Student: The target is a DUF4129 domain-containing protein from Chryseobacterium: MKFEKSGDFRSAVRYQFLFVLKKLSDKKLITWNPEKTNKDYVAELQTSHLKNAFYDLSYIFDYVWYGEFTIDEESYIKFKNQYQSFKA

The starting binder is a nanobody: QVQLVESGGGLVQAGGSLRLSCAASGSISSIYSMGWYRQAPGKERELVAAIILSFGVAYYADSVKGRFTISRDNAKNTVYLQMNSLKPEDTAVYYCAALREKFRVDYWGQGTQVTVSS

Folding the sequences together gives this model.
């Protein structure tokens, strides 16, 4: 991913999180709606595995993208590995 | 019902290092993340660094990026803040914080003073 190579982990986090939302919506695991919050999506997910994984991703997304906090490469790798929990 | 006890603050010259510790006790199973905030005189308390306990992701304020490292001993309920390359601007009271939910600090420590002299 071009953001990962440039060290722009903030943009990389946003891109991957939006892709998670699209994947969940395409699989009918959530119903996407622009008025919903990430808390709403946690409530829609059926299994504890998906709920916990999404909660962790949304937490980091909120701080990194909206809060403009920095994550280092080690933490980004952990975030990226959590994203893989949504492979079907 | 969570108590947070900070230690490791003090006076240090610019360019020096300090390591802060925060030990958590009580009903700690409900804590989702722990972190460090700081408050300089006349300024608002600001988040410095935090770590999500379940999956180990850490994040930092831009002002401390590359100089500070937060870590946790998984066998202990203790988080550490390694502060390197300290600057006078880092002078503040540093507070340990624990959160059970996003965006809401549920527990604060009493604070430990860090003073960086030039």
């Amino acid at each position: 991913m071009k953001f990962e190579k440039s060290g722009d982990f903030r943009s990389a986090v946003r891109y991957q999180f939006l892709f998670v939302l699209k994947k969940l919506s395409d699989k009918k695991l959530i119903t996407w709606n622009p008025e919903k919050t990430n808390k709403d999506y946690v409530a829609e997910l059926q299994t504890s595995h998906l709920k916990n994984a999404f909660y962790d991703l949304s937490y980091i997304f909120d701080y990194v993208w909206y809060g403009e906090f920095t994550i280092d490469e080690e933490s980004y790798i952990k975030f990226k590995n959590q994203y893989q929990s949504f492979k079907a | 019902q969570v108590q947070l006890v900070e230690s490791g603050g003090g006076l240090v010259q610019a360019g020096g290092s300090l390591r802060l510790s925060c030990a958590a006790s009580g009903s700690i199973s409900s804590i989702y993340s722990m972190g460090w905030y700081r408050q300089a005189p006349g300024k608002e308390r600001e988040l410095v660094a935090a770590i999500i306990l379940s999956f180990g992701v850490a994040y930092y304020a831009d002002s401390v990026k590359g100089r500070f490292t937060i870590s946790r001993d998984n066998a202990k309920n203790t988080v550490y803040l390694q502060m390197n390359s300290l600057k006078p601007e880092d002078t503040a009271v540093y507070y340990c914080a624990a959160l059970r939910e996003k965006f809401r600090v549920d527990y604060w420590g009493q604070g430990t003073q860090v003073t960086v002299s030039s």

Numbering runs sequentially along each chain, not by an antibody scheme. Where do they meet?

Tutor: The complexes are models, and every binding outcome is a prediction drawn from them. The site is mostly helical, centered on target Tyr55, Asp56, Tyr59, Ile60, Asp62 and Tyr63, with target Phe69 and Thr70 in a loop and target Ser75 and Lys78 beyond. The binder uses Tyr32 in CDR1, residues 52 to 59 in CDR2, Lys102 and Phe103 in CDR3, and some framework. Both chains have a Tyr59, so I always label target residues; the rest belong to the binder.

Student: The first candidate has lysine in place of Tyr32, glutamate in place of Ser33, valine in place of Phe55 and isoleucine in place of Val57. How does it fare?

Tutor: It ranks far worse than the start, our current lead, and has no reliable pose. Tyr32 normally lies against target Tyr55 and Tyr59 and hydrogen-bonds to target Asp56. Losing that ring may matter, but the substitutions cannot be separated.

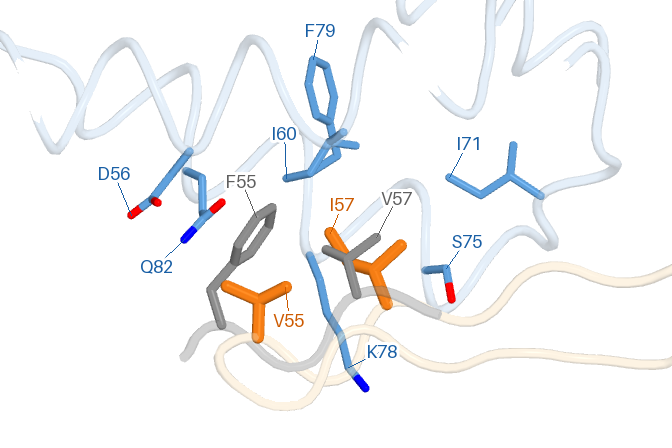
Isoleucine in place of Val57 and valine in place of Phe55 near target Ile60 and Lys78, with old side chains gray, new ones orange and target residues blue. Dashes in these pictures mark polar contacts in a single prediction; the text follows the consensus of the predictions, so the two can differ.

Student: What about lysine in place of Ser33, serine in place of Ile52, glutamate in place of Leu99 and asparagine in place of Phe103?

Tutor: Predicted binding is greatly reduced, with no dependable complex. Ile52 covers target Tyr59 and Ile60, while Phe103 rests on target Asp62 and Tyr63. Smaller polar replacements probably bury less of that surface.

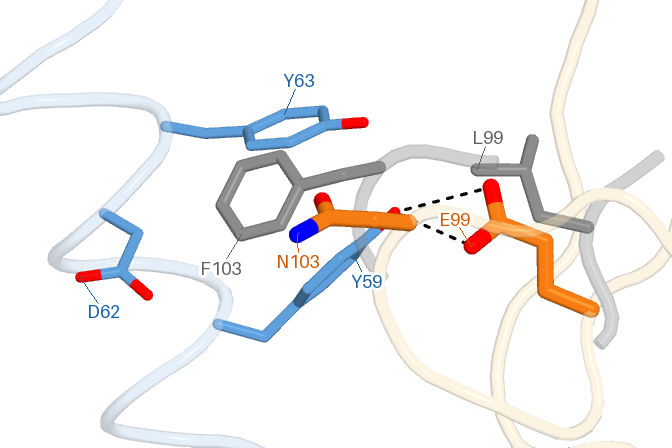
Asparagine in place of Phe103 and glutamate in place of Leu99, near target Tyr59, Asp62 and Tyr63.

Student: And aspartate in place of Ser33, isoleucine in place of both Phe55 and Val57, and glycine in place of Leu99?

Tutor: This ranks worse, and the pose shifts. Asp33 hydrogen-bonds to target Tyr59 and Ile57 reaches target Phe79, but residue 55 trades target Ile60 for Asp56, and Gly99 loses leucine's faint contacts. New contacts alone do not guarantee improvement.

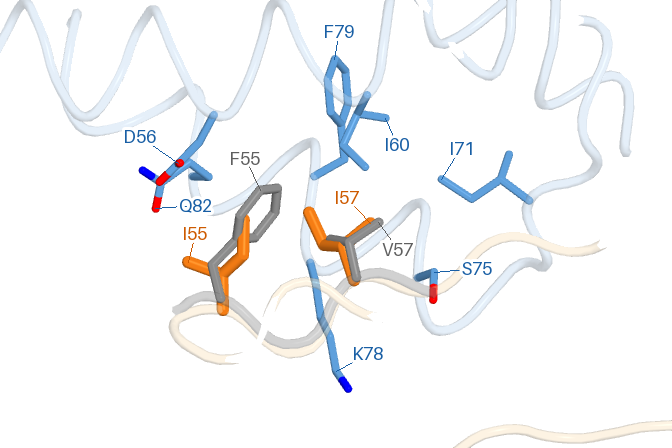
Isoleucine in place of Val57 and Phe55, near target Asp56, Ile60 and Phe79.

Student: Next come glutamate in place of Tyr32, leucine in place of both Ile52 and Gly56, and arginine in place of Tyr59.

Tutor: The calculation strongly disfavors them and leaves the pose uncertain. The binder's Tyr59, in CDR2, nestles among target Tyr59, Ile60, Tyr63 and Phe69. A flexible, charged arginine seems ill suited to that largely aromatic patch.

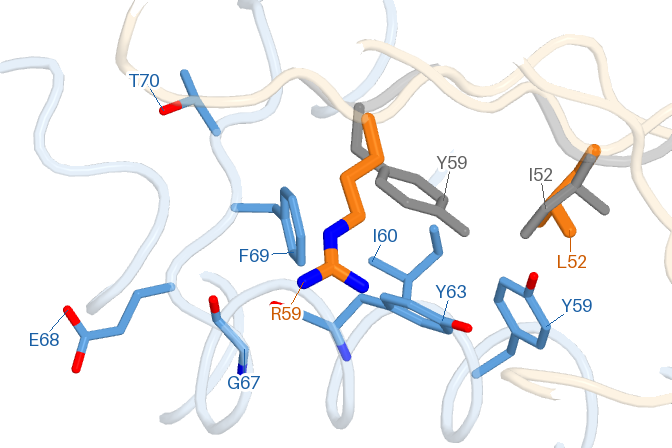
Arginine in place of Tyr59 and leucine in place of Ile52, overlaid on the earlier pose near target Ile60, Tyr63 and Phe69.

Student: How about alanine in place of Tyr32, aspartate in place of Ser33, lysine in place of Tyr59 and tyrosine in place of Phe103?

Tutor: They are predicted to weaken binding sharply, and no convincing pose emerges. Alanine cannot span the target tyrosines as Tyr32 does, and lysine would bring charge into the same hydrophobic patch.

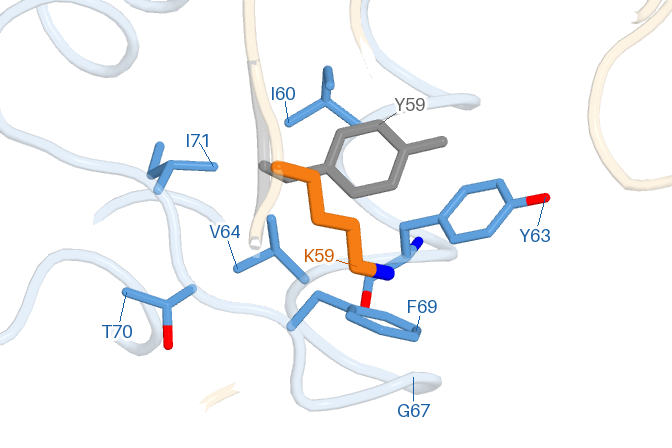
Lysine in place of Tyr59, overlaid on the earlier pose near target Ile60, Tyr63 and Phe69.

Student: Suppose we have aspartate in place of Tyr32, asparagine in place of both Ile52 and Lys102, and methionine in place of Phe55.

Tutor: That ranks far worse, without a trustworthy complex. Asparagine cannot reproduce Lys102's salt bridge to target Asp62, and Asp32 could repel target Asp56. Neither explanation is tested separately.

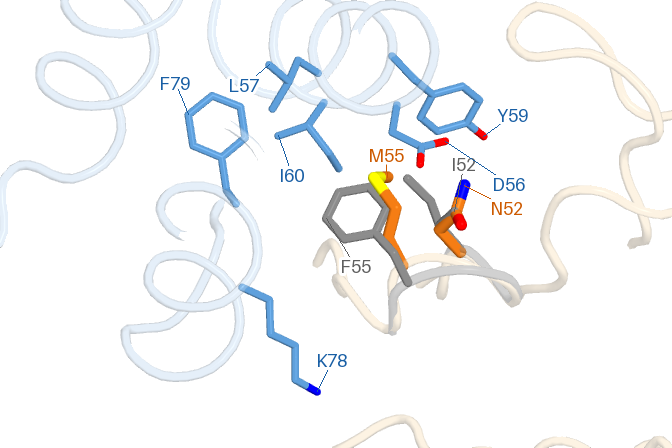
Methionine in place of Phe55 and asparagine in place of Ile52, overlaid on the earlier pose near target Asp56, Tyr59 and Ile60.

Student: What of leucine in place of Ser33, phenylalanine in place of Ile52, methionine in place of Val57 and isoleucine in place of Phe103?

Tutor: Predicted binding is much reduced, and the placement is unresolved. All the new residues are hydrophobic, so shape may be the trouble: Ile52 and Val57 both touch target Ile60, and larger replacements could crowd each other.

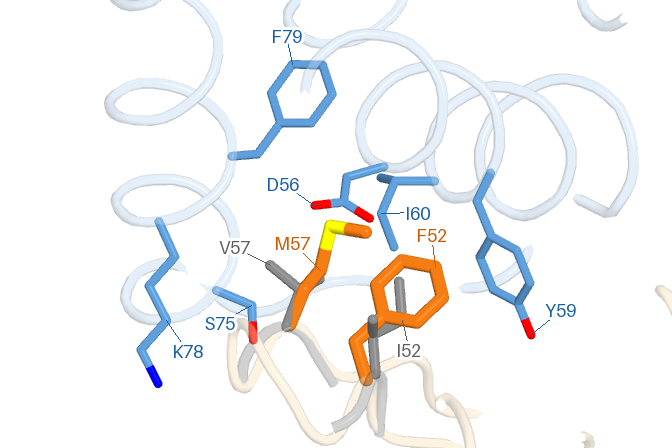
Methionine in place of Val57 and phenylalanine in place of Ile52, overlaid on the earlier pose near target Tyr59, Ile60 and Lys78.

Student: And isoleucine in place of Tyr32 with tryptophan in place of Phe103?

Tutor: Predicted binding is essentially unchanged, so the current lead stays. The binder moves, however. Ile32 now meets target Arg14 and Leu18, while Trp103 leaves target Asp62 and Tyr63 for Glu35, Thr37 and Tyr66. Similar rankings can conceal different interfaces.

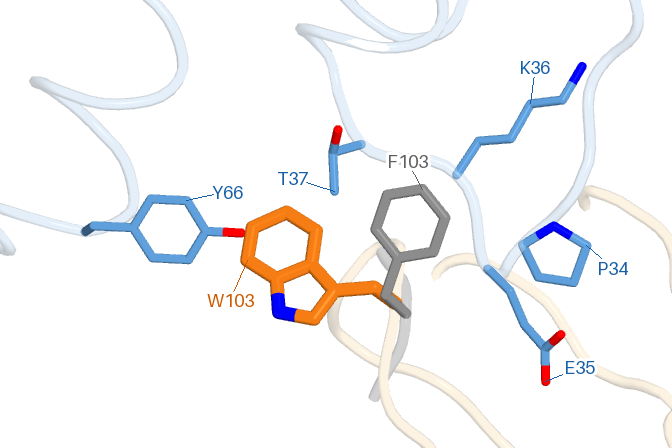
Tryptophan in place of Phe103 near target Glu35, Thr37 and Tyr66, with the old binder overlaid on the new pose.

Student: Then lysine in place of Tyr32, leucine in place of both Phe55 and Phe103, and phenylalanine in place of Tyr59?

Tutor: The combination is predicted to be deleterious, and its pose is doubtful. Position 59 keeps a ring, but those facing target Tyr55, Ile60 and Tyr63 from positions 32, 55 and 103 disappear, plausibly costing packing.

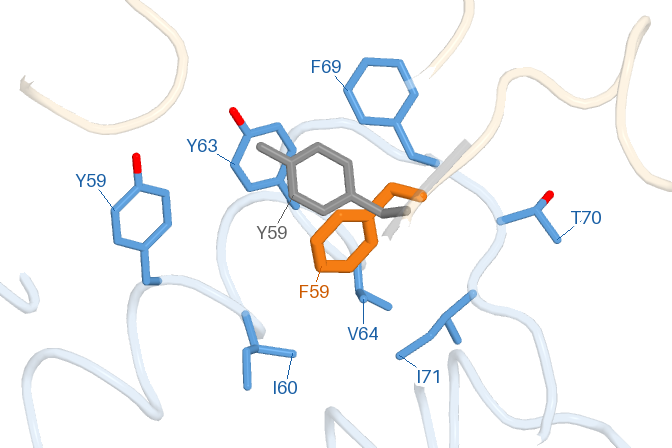
Phenylalanine in place of Tyr59, near target Ile60, Tyr63 and Phe69.

Student: What happens with phenylalanine in place of Ile52, alanine in place of Gly56, leucine in place of Tyr59 and tyrosine in place of Phe103?

Tutor: The candidate is heavily disfavored and finds no settled pose. Gly56 hydrogen-bonds through its backbone to target Lys78, possibly in a geometry that suits glycine. Leucine may also fill Tyr59's space poorly.

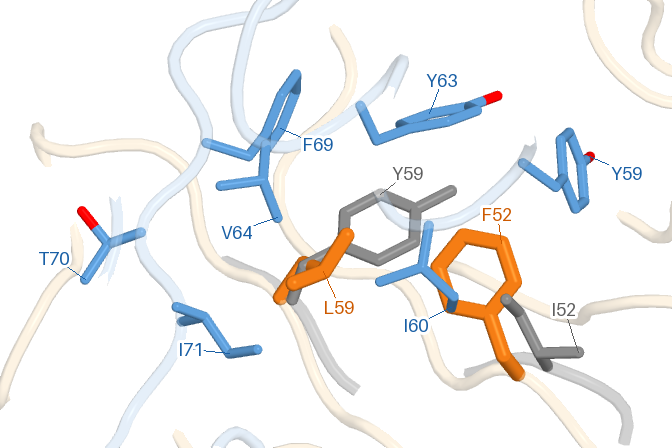
Leucine in place of Tyr59 and phenylalanine in place of Ile52, near target Tyr59, Ile60 and Tyr63.

Student: Consider asparagine in place of Tyr32, serine in place of Ile52, tryptophan in place of Ala58 and methionine in place of Leu99.

Tutor: It ranks far worse, with no credible docking. Ala58's backbone hydrogen-bonds to target Ser75, a close approach that tryptophan might obstruct. The side chains at 32 and 52 that cover target Tyr59 also shrink.

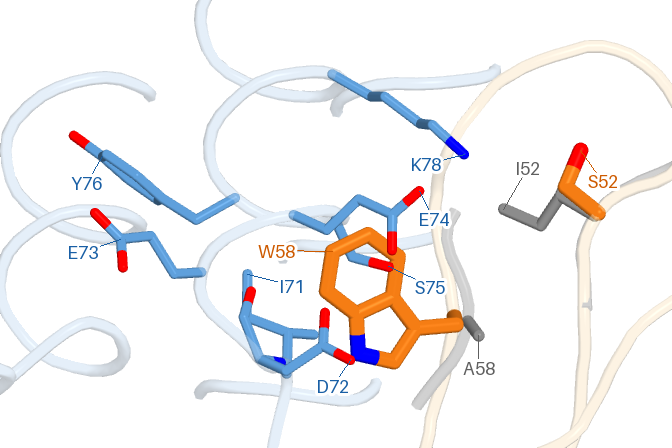
Tryptophan in place of Ala58 and serine in place of Ile52, overlaid on the earlier pose near target Ile71, Ser75 and Lys78.

Student: And phenylalanine in place of both Tyr32 and Tyr59, isoleucine in place of Ala58 and tyrosine in place of Lys102?

Tutor: These are predicted to weaken binding greatly, and the pose is unreliable. Even conservative swaps remove chemistry: Phe32 lacks the hydroxyl available to target Asp56. Tyr102, meanwhile, has no charge for target Asp62.

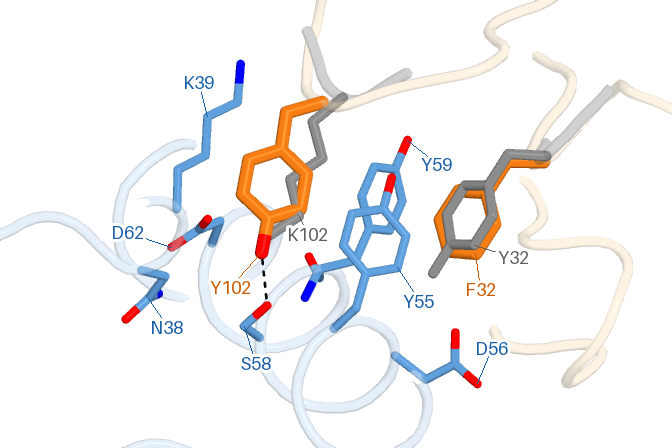
Tyrosine in place of Lys102 and phenylalanine in place of Tyr32, near target Tyr55, Asp56 and Asp62.

Student: What about tryptophan in place of Phe55 and aspartate in place of Phe103?

Tutor: Predicted binding is greatly improved, making this the current lead. Phe55 rests only on target Ile60, whereas tryptophan's larger ring also reaches target Asp56, Leu57, Lys78, Phe79 and Gln82. Framework Ala61 gains contact with target Phe69. Asp103 merely grazes target Tyr63, so tryptophan looks the likelier contributor, though neither substitution appears alone.

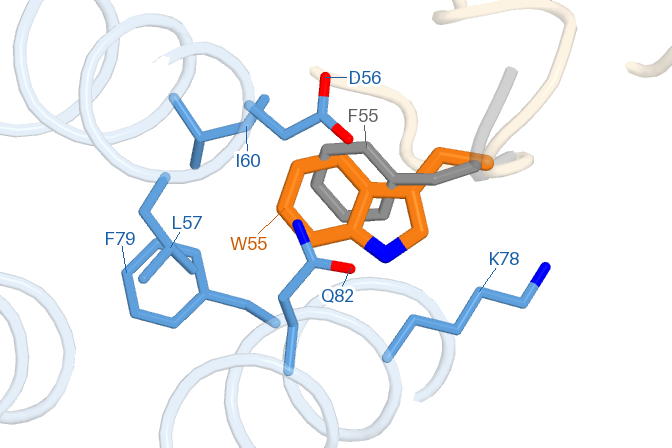
Tryptophan in place of Phe55, among target Asp56, Leu57, Ile60, Lys78, Phe79 and Gln82.

Student: On that background, what of threonine in place of Ile28, glutamate in place of Leu99, lysine in place of Arg100 and phenylalanine in place of Asp103?

Tutor: They are predicted to be beneficial, and all pass into the current lead. Where leucine only brushes the surface, Glu99 hydrogen-bonds to target Tyr59 and Tyr63; a carboxylate suits tyrosine hydroxyls. Phe103 regains its packing on target Asp62 and Tyr63 and its backbone hydrogen bond to the latter. Lys102 adds a hydrogen bond to target Ser58. Lys100 scarcely reaches the target, and residue 28 still makes no lasting contact.

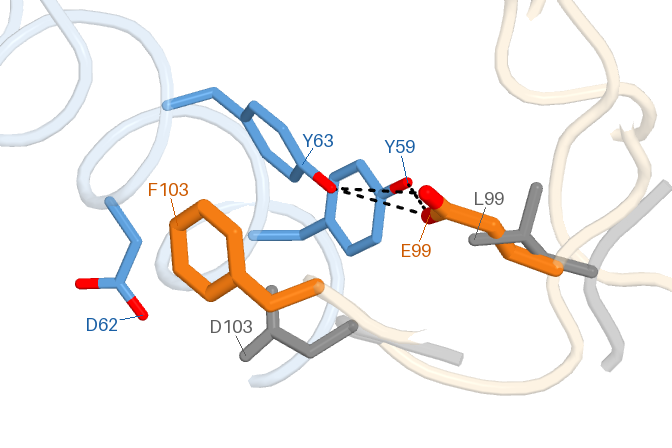
Phenylalanine in place of Asp103 and glutamate in place of Leu99, beside target Tyr59, Asp62 and Tyr63.

Student: Now glutamate in place of Tyr32, aspartate in place of Gly56, histidine in place of Tyr59 and tyrosine in place of Glu99?

Tutor: This ranks far worse, and the binder docks elsewhere. His59 lies by target Trp32 and Asn33, Tyr99 meets target Pro34, and Asp56 loses glycine's bond to target Lys78. Glu32 forms a salt bridge with target Arg14, which apparently cannot compensate.

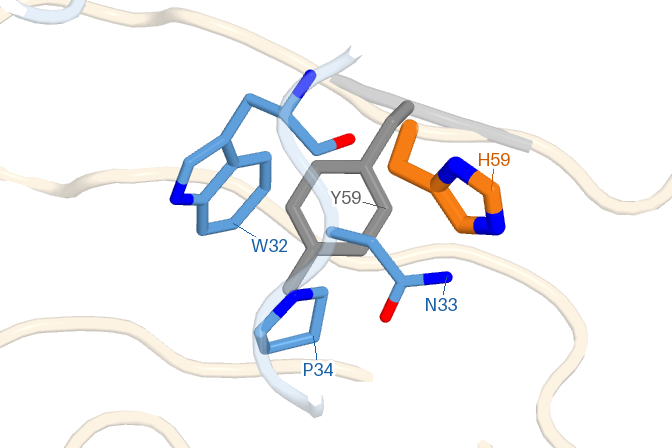
Histidine in place of Tyr59 near target Trp32, Asn33 and Pro34, with the old binder overlaid on the new pose.

Student: And glutamate in place of both Tyr32 and Tyr59, isoleucine in place of Val57 and aspartate in place of Glu99?

Tutor: The calculation strongly disfavors this, offering no firm pose. Two packing rings become carboxylates facing a site that already carries target Asp56 and Asp62. The shorter Asp99 may also fall short of the target tyrosines.

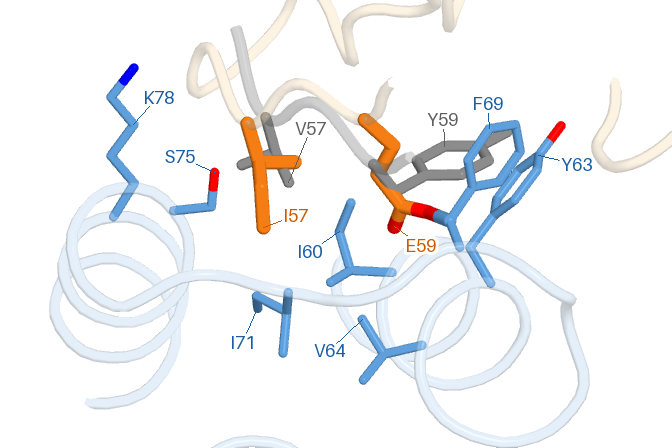
Glutamate in place of Tyr59 and isoleucine in place of Val57, near target Ile60, Tyr63 and Phe69.

Student: What about just isoleucine in place of Val57 and proline in place of Lys102?

Tutor: Predicted binding is sharply reduced, and the pose is uncertain. Proline cannot supply Lys102's salt bridge to target Asp62 or its hydrogen bond to target Ser58. Ile57 also adds bulk near target Ile60 and Lys78, where Trp55 already sits.

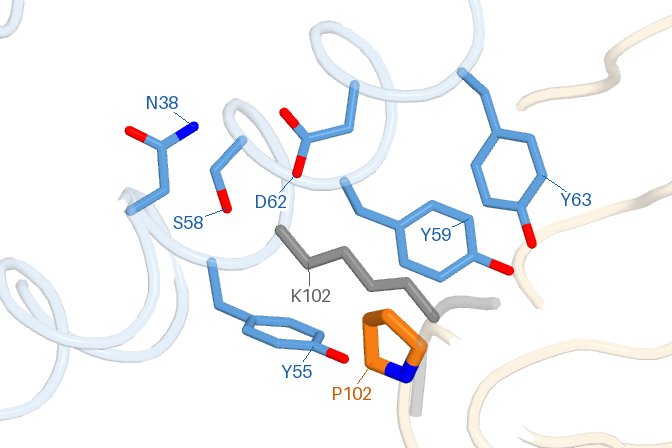
Proline in place of Lys102, overlaid on the earlier pose near target Ser58, Tyr59 and Asp62.

Student: How about isoleucine in place of Trp55, valine in place of Ala58, arginine in place of Glu99 and leucine in place of Lys102?

Tutor: That ranks far worse and adopts another pose. Ile55 lands on target Tyr15, Leu18 and Lys22, Arg99 on target Pro34, and Leu102 on target Phe61. Removing the broad ring and altering both charged contacts together probably leaves too little holding the original site.

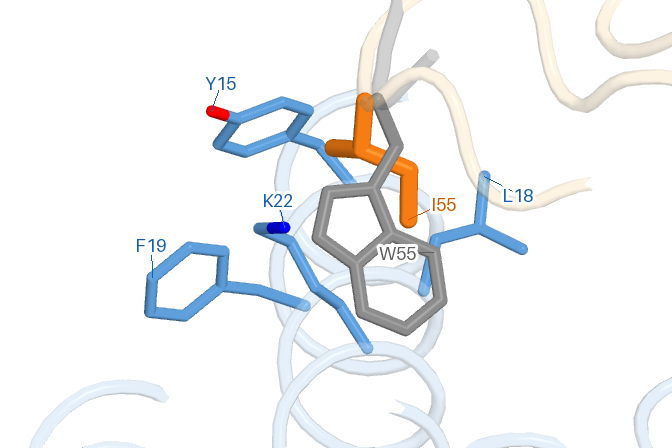
Isoleucine in place of Trp55 near target Tyr15, Leu18 and Lys22, with the old binder overlaid on the new pose.

Student: And leucine in place of both Ile52 and Trp55, isoleucine in place of Val57 and proline in place of Lys102?

Tutor: Together they are predicted to strengthen binding, and this becomes the current lead. Leu52 adds contact with target Asp56. Leu55 keeps only target Asp56 and Gln82, while Ile57 extends to target Phe79. Pro102 gives up the salt bridge but sits against target Tyr59, Asp62 and Tyr63. Ser54 now hydrogen-bonds to target Asp56 and Lys100's backbone to target Tyr55, although Tyr32, Ser33 and the binder's Tyr59 lose hydrogen bonds.

Ile57 and Pro102 are disfavored without the leucines, so those make the difference as a pair. Perhaps the smaller residue 55 leaves room for Ile57.

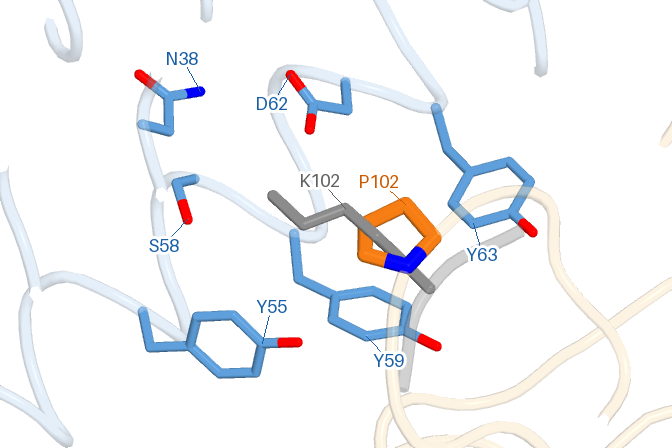
Proline in place of Lys102, beside target Tyr59, Asp62 and Tyr63.

Student: Which design is best overall?

Tutor: That one, which ranks far better than the start and has a confidently modeled interface. It carries Thr28, Leu52, Leu55, Ile57, Glu99, Lys100 and Pro102: QVQLVESGGGLVQAGGSLRLSCAASGSTSSIYSMGWYRQAPGKERELVAAILLSLGIAYYADSVKGRFTISRDNAKNTVYLQMNSLKPEDTAVYYCAAEKEPFRVDYWGQGTQVTVSS

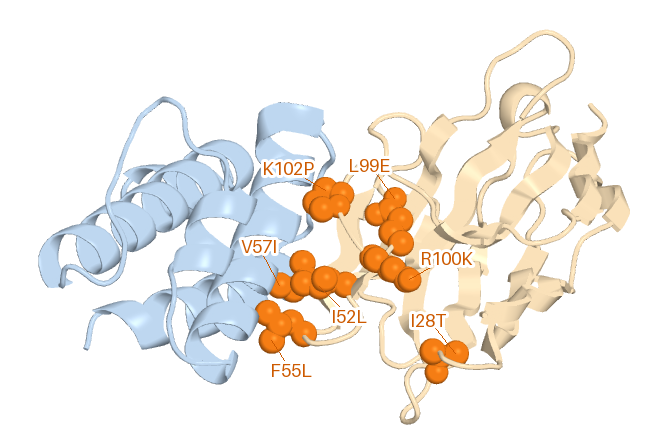
The final complex, with the target pale blue, the binder pale orange and side chains that differ from the start as orange spheres.

Student: So what does this target want from a binder?

Tutor: The predictions favor fitted hydrophobic packing edged by hydrogen bonds. In CDR2, that means the binder's Tyr59 against target Ile60, Tyr63 and Phe69, and aliphatic residues at 52 and 57 over target Ile60. Position 55 takes tryptophan alongside Val57, or leucine alongside Leu52, Ile57 and Pro102. Small Gly56 and Ala58 offer backbone hydrogen bonds to target Lys78 and Ser75, while framework Leu47 and Tyr60 engage the target loop.

Tyr32 provides a ring for target Tyr55 and Tyr59. In CDR3, the predictions favor glutamate at 99 for target Tyr59 and Tyr63, Glu101 paired with target Lys39, phenylalanine at 103, and lysine or proline at 102, depending on CDR2.

They disfavor candidates that replace the binder's Tyr59, put charge at 32, make 52 polar or aromatic, or enlarge 56 or 58. Those substitutions always come with others, so the warnings apply most firmly to the combinations.